Side-chain recognition between a minibinder and a bacterial four helix bundle protein

The surface that the binder covered on its target, a bacterial four helix bundle protein, was mostly helical. It combined a nonpolar patch of leucine, isoleucine and alanine with glutamines, acidic and basic side chains, and aromatic residues from the adjoining loops. The 89-residue minibinder faced it with its second and third helices and the loop between them. All structures and binding outcomes here were computed predictions, and none came from an experiment.

Target sequence: MRSHKDLVVWQKSIDMVSEIYRLTKSYPEDQKFGLVSQMQRASVSIPANIAEGYGRHATKEYSYFLRIALGSLAELDALITISRKLSYLPVEECSKLEAQLGTIGKMFYALHKRIH

Starting binder sequence: MTEREKRRAALESMRAVVRRFDSPAARESVAQINTLERALEVLDEDELPIVDVLLAGHLKRLGDTRLGRALRRAARDGNPEVYRYVMAP

Each mutant was made from, and compared with, the parent, meaning the best design up to that point. All edits were to the binder.

1. E47K, in helix 3, lowered predicted affinity. The glutamate had formed a salt bridge with target K85, whereas the lysine found no lasting partner. Replacing an attractive pair with like charges probably accounted for the loss.

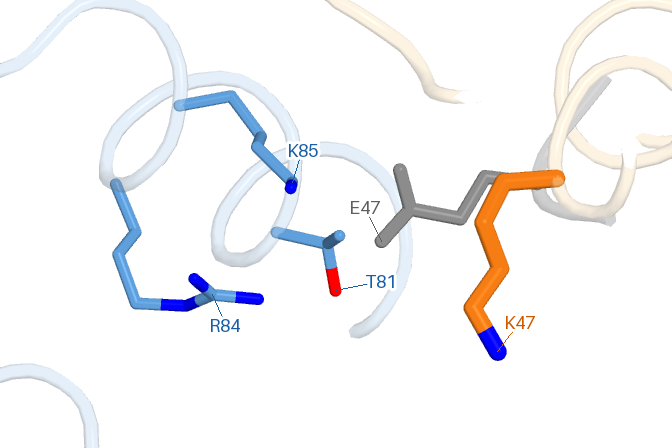
E47K beside target T81, R84 and K85, with the old side chain gray, the new one orange and the target residues blue. In every panel, a dashed line is a polar contact in that particular model; the text follows the consensus of the predictions, so the two can differ.

2. With E28Y+L43D+L54W, predicted affinity fell sharply. In the parent, E28 of helix 2 paired with target R41, L43 in the loop grazed target K85, and L54 of helix 3 lay against target E75, A78 and L79. The mutant could not be placed reliably on the target. A lost salt bridge or crowding by tryptophan was plausible, but no single edit could be blamed.

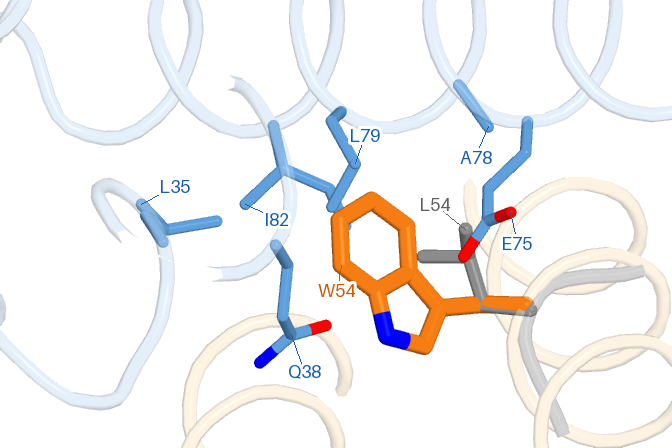
L54W, with the mutant laid onto the parent's pose, near target E75, A78, L79 and I82.

3. A31Q+A39L+R61Y also brought a steep fall in predicted affinity. On binder helix 2, A31 had touched target F33 and A39 target I82, while R61 of helix 3 had paired with target E75 despite lying against the like-charged target R41. No dependable binding geometry emerged, and the effect of enlarging the alanines could not be separated from that of removing the charge.

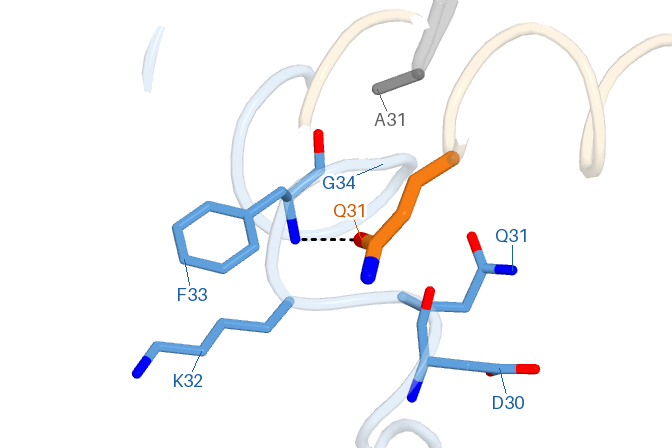
A31Q beside target residues D30 to G34, including F33.

4. Predicted affinity rose with L54I, in helix 3, and this mutant became the parent. Isoleucine kept the contacts with target A78 and L79 and exchanged target E75 for I82, while binder V53 settled against target E75 and A78. A side chain branching nearer the backbone apparently fitted this nonpolar patch better.

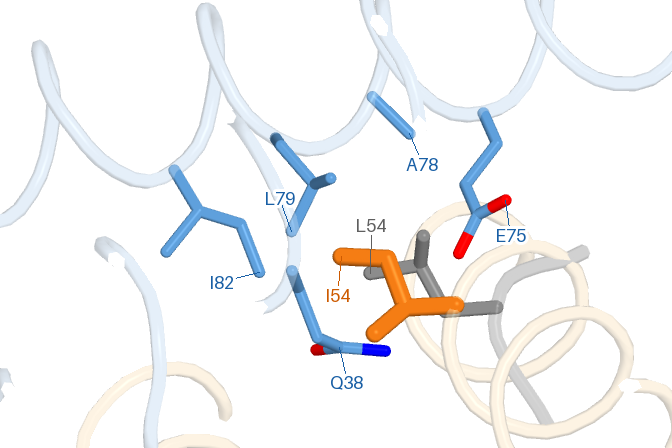
L54I among target E75, A78, L79 and I82.

5. R38Y, in helix 2, cut predicted affinity severely. Arginine had made a salt bridge to target D30 and a hydrogen bond to target Y88. Tyrosine carried no positive charge to offer the aspartate, a likely cause, although the modelled complex was too uncertain to show its contacts.

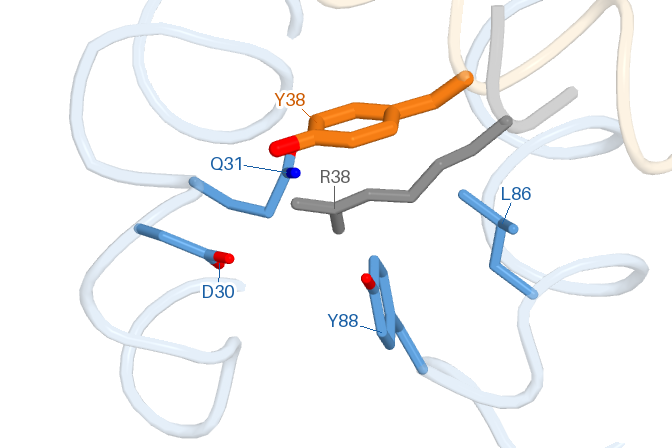
R38Y near target D30, Q31, L86 and Y88.

6. For E28G+Q32E+T35S, predicted affinity dropped far below the parent's. Along binder helix 2, E28 had paired with target R41, Q32 had hydrogen-bonded to target Q38, and T35 had hydrogen-bonded to target Q31 while touching target L35. The mutant had no trustworthy placement. Glycine removed a charge and may have loosened the helix, but each edit's share remained unknown.

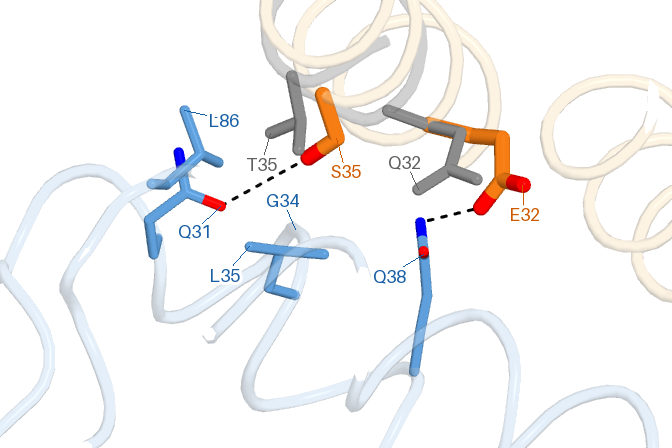
T35S and Q32E near target Q31, L35 and Q38.

7. A39I, in helix 2, caused a large fall in predicted affinity. Alanine had rested against target I82, and with isoleucine the binder's position became uncertain. Together with mutant 3, which had leucine here, this suggested room for only a small side chain.

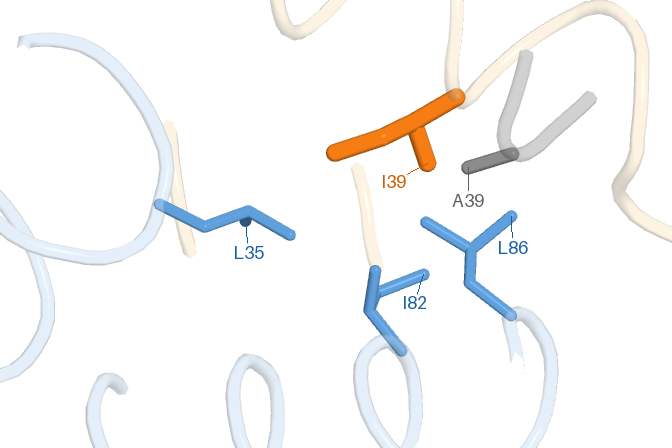
A39I facing target L35, I82 and L86.

8. Predicted affinity fell steeply with R38M. Methionine lay against target L86 but gave up the bonds to target D30 and Y88. Other helix 2 contacts shifted too: binder A31 left target F33, and the hydrogen bond from binder T35 moved from target Q31 to Q38. Both uncharged replacements thus pointed to a need for arginine's polar interactions.

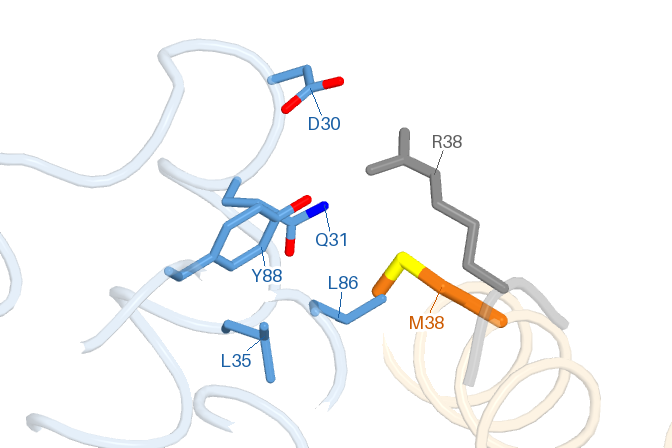
R38M near target D30, L86 and Y88.

9. D44L, in the loop, left predicted affinity about level, and the parent was kept. The salt bridge to target K85 gave way to a glancing contact, and binder Q32 lost its hydrogen bond to target Q38. The bridge seemed dispensable, perhaps because binder E47 also paired with that lysine.

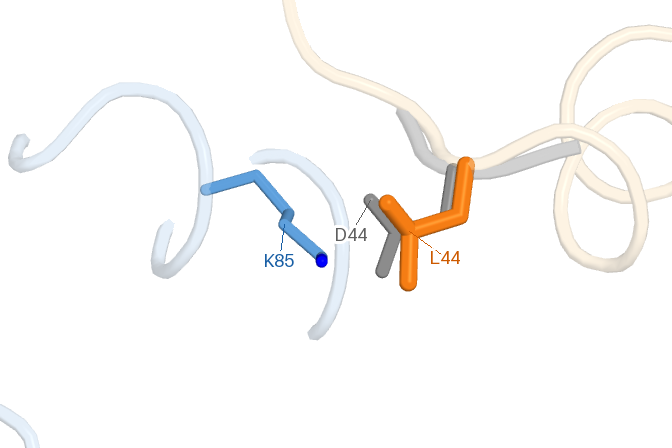
D44L beside target K85.

10. L36F, in helix 2, reduced predicted affinity. Phenylalanine pressed on target I82, which leucine had only brushed, but binder V53 lost its contacts with target E75 and A78. The larger ring may have gained its own contact at the expense of helix 3.

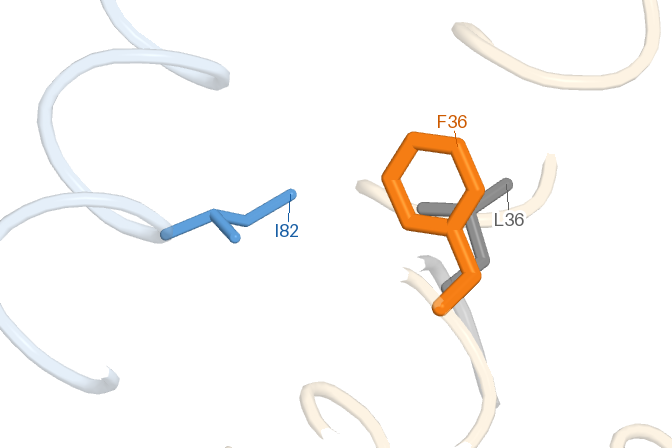
L36F beside target I82.

11. After G57K, in helix 3, predicted affinity was essentially unchanged, and the edit was not retained. Glycine had scarcely reached target E75, whereas lysine lay along target G71 and E75. Binder V53 meanwhile parted from target E75 and A78, so gain and loss may have cancelled.

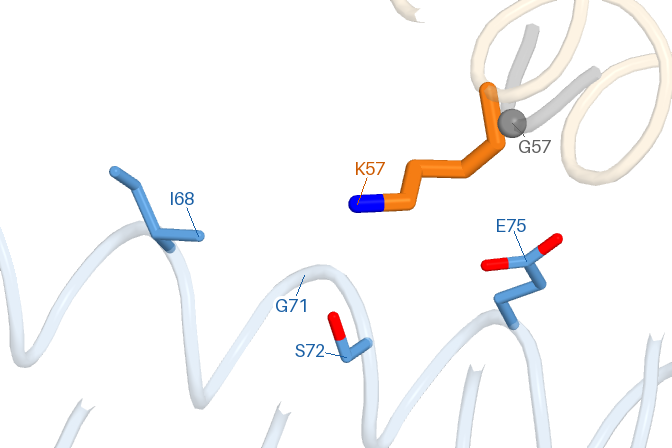
G57K near target I68, G71, S72 and E75.

12. K60R, in helix 3, made little difference to predicted affinity and was not carried forward. Where lysine had lacked a stable partner, arginine formed a salt bridge with target E75, and binder R38 gained a contact with target L86. These added contacts did not explain the flat result.

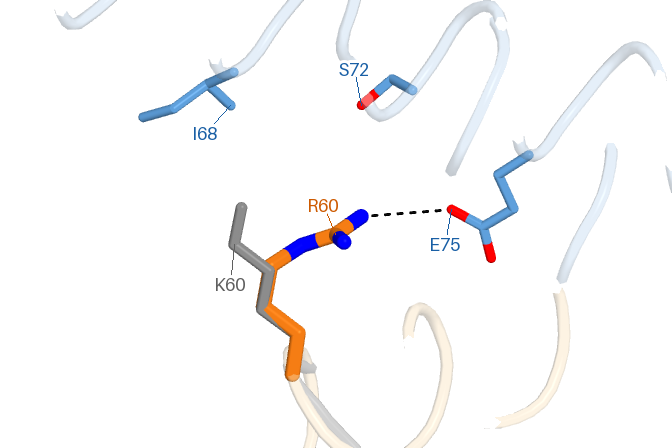
K60R near target I68, S72 and E75.

13. D44E+E47N+I54T led to a fall in predicted affinity. Binder E44 preserved the loop's salt bridge to target K85, but N47 hardly reached that lysine. Binder T54 kept target L79 while losing target A78 and I82. Either the missing charge at 47 or the smaller, more polar residue at 54 could have been responsible.

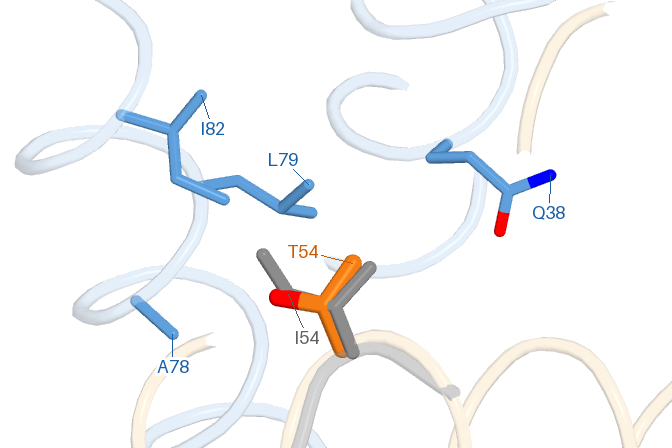
I54T facing target A78, L79 and I82.

14. V42W, in helix 2, lowered predicted affinity greatly. Valine had nestled against target K85 and L86. The much larger indole probably did not fit there, though no reliable complex was available to confirm a clash.

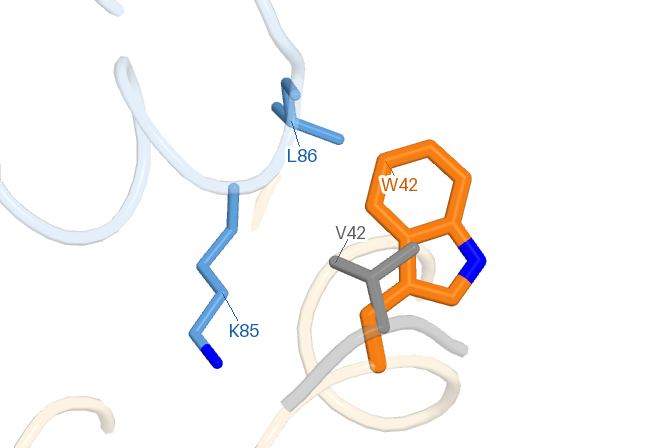
V42W beside target K85 and L86.

15. Q32L, in helix 2, raised predicted affinity and joined L54I in the parent. Leucine stayed against target Q38 without glutamine's hydrogen bond, and binder H58 and R61 bonded to that residue instead, while binder V42 lost touch with target L86. Leucine may have supplied nonpolar contact while freeing the target amide for partners on helix 3.

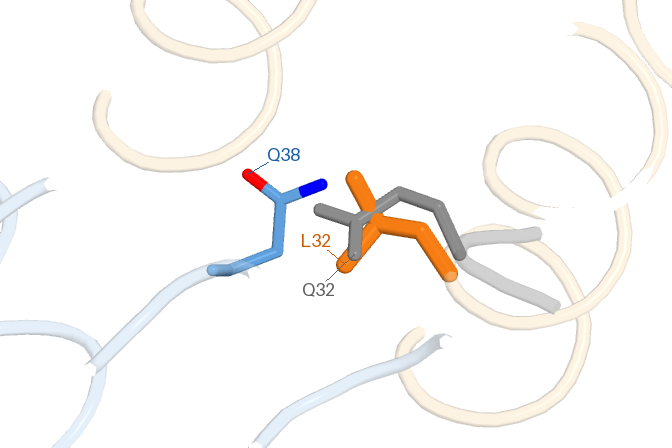
Q32L beside target Q38.

16. With D44W+I50K+I54V, predicted affinity rose, and all three edits were kept. In helix 3, binder K50 retained isoleucine's contacts with target A78 and T81, lost target I82 and added a salt bridge to target D77. Binder V54 held target A78 and L79 but also left I82. In the loop, W44 only skimmed target K85, while binder E47 lay against that lysine and gained a salt bridge to target R84. The new charge pairs may have outweighed the lost contacts, but none of these edits was tested alone.

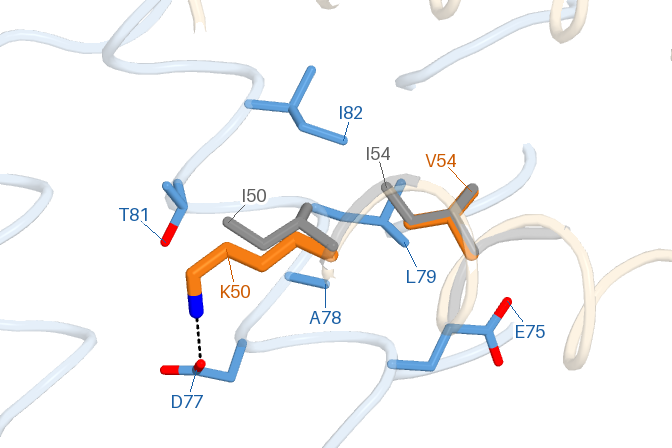
I50K and I54V near target D77, A78, L79, T81 and I82.

The best design was mutant 16, which differed from the start by Q32L+D44W+I50K+L54V and had a far higher predicted affinity.

Final binder sequence: MTEREKRRAALESMRAVVRRFDSPAARESVALINTLERALEVLWEDELPKVDVVLAGHLKRLGDTRLGRALRRAARDGNPEVYRYVMAP

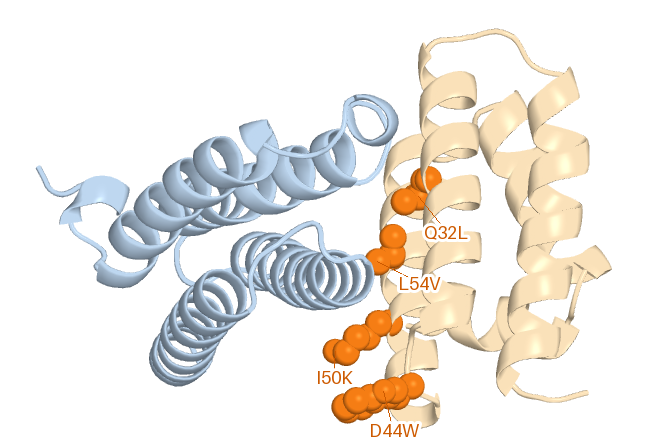
The whole final complex, with the target pale blue, the binder pale orange and the side chains that differ from the start shown as orange spheres.

Overall, the predictions favored compact nonpolar side chains against the target's nonpolar patch, supported by matched charges. On binder helix 2, this meant alanine at 39 against target I82, valine at 42 against target K85, leucine at 32 against target Q38, and especially arginine at 38 for target D30 and Y88. Binder E28, A31, T35 and R61 also held contacts in the final interface, although they were changed only in combinations. On helix 3, the predictions favored an acid at 47 for target R84 and K85, and a branched nonpolar residue at 54 for target A78 and L79: isoleucine, or valine in the combination that included a lysine at 50 reaching target D77.

Loop position 44 was tolerant, and extra contacts from 57 or 60 brought no predicted benefit. The changes to avoid, by these predictions, were added bulk at binder positions 36, 39 and 42, loss of the arginine at 38, and reversal of the charge at 47.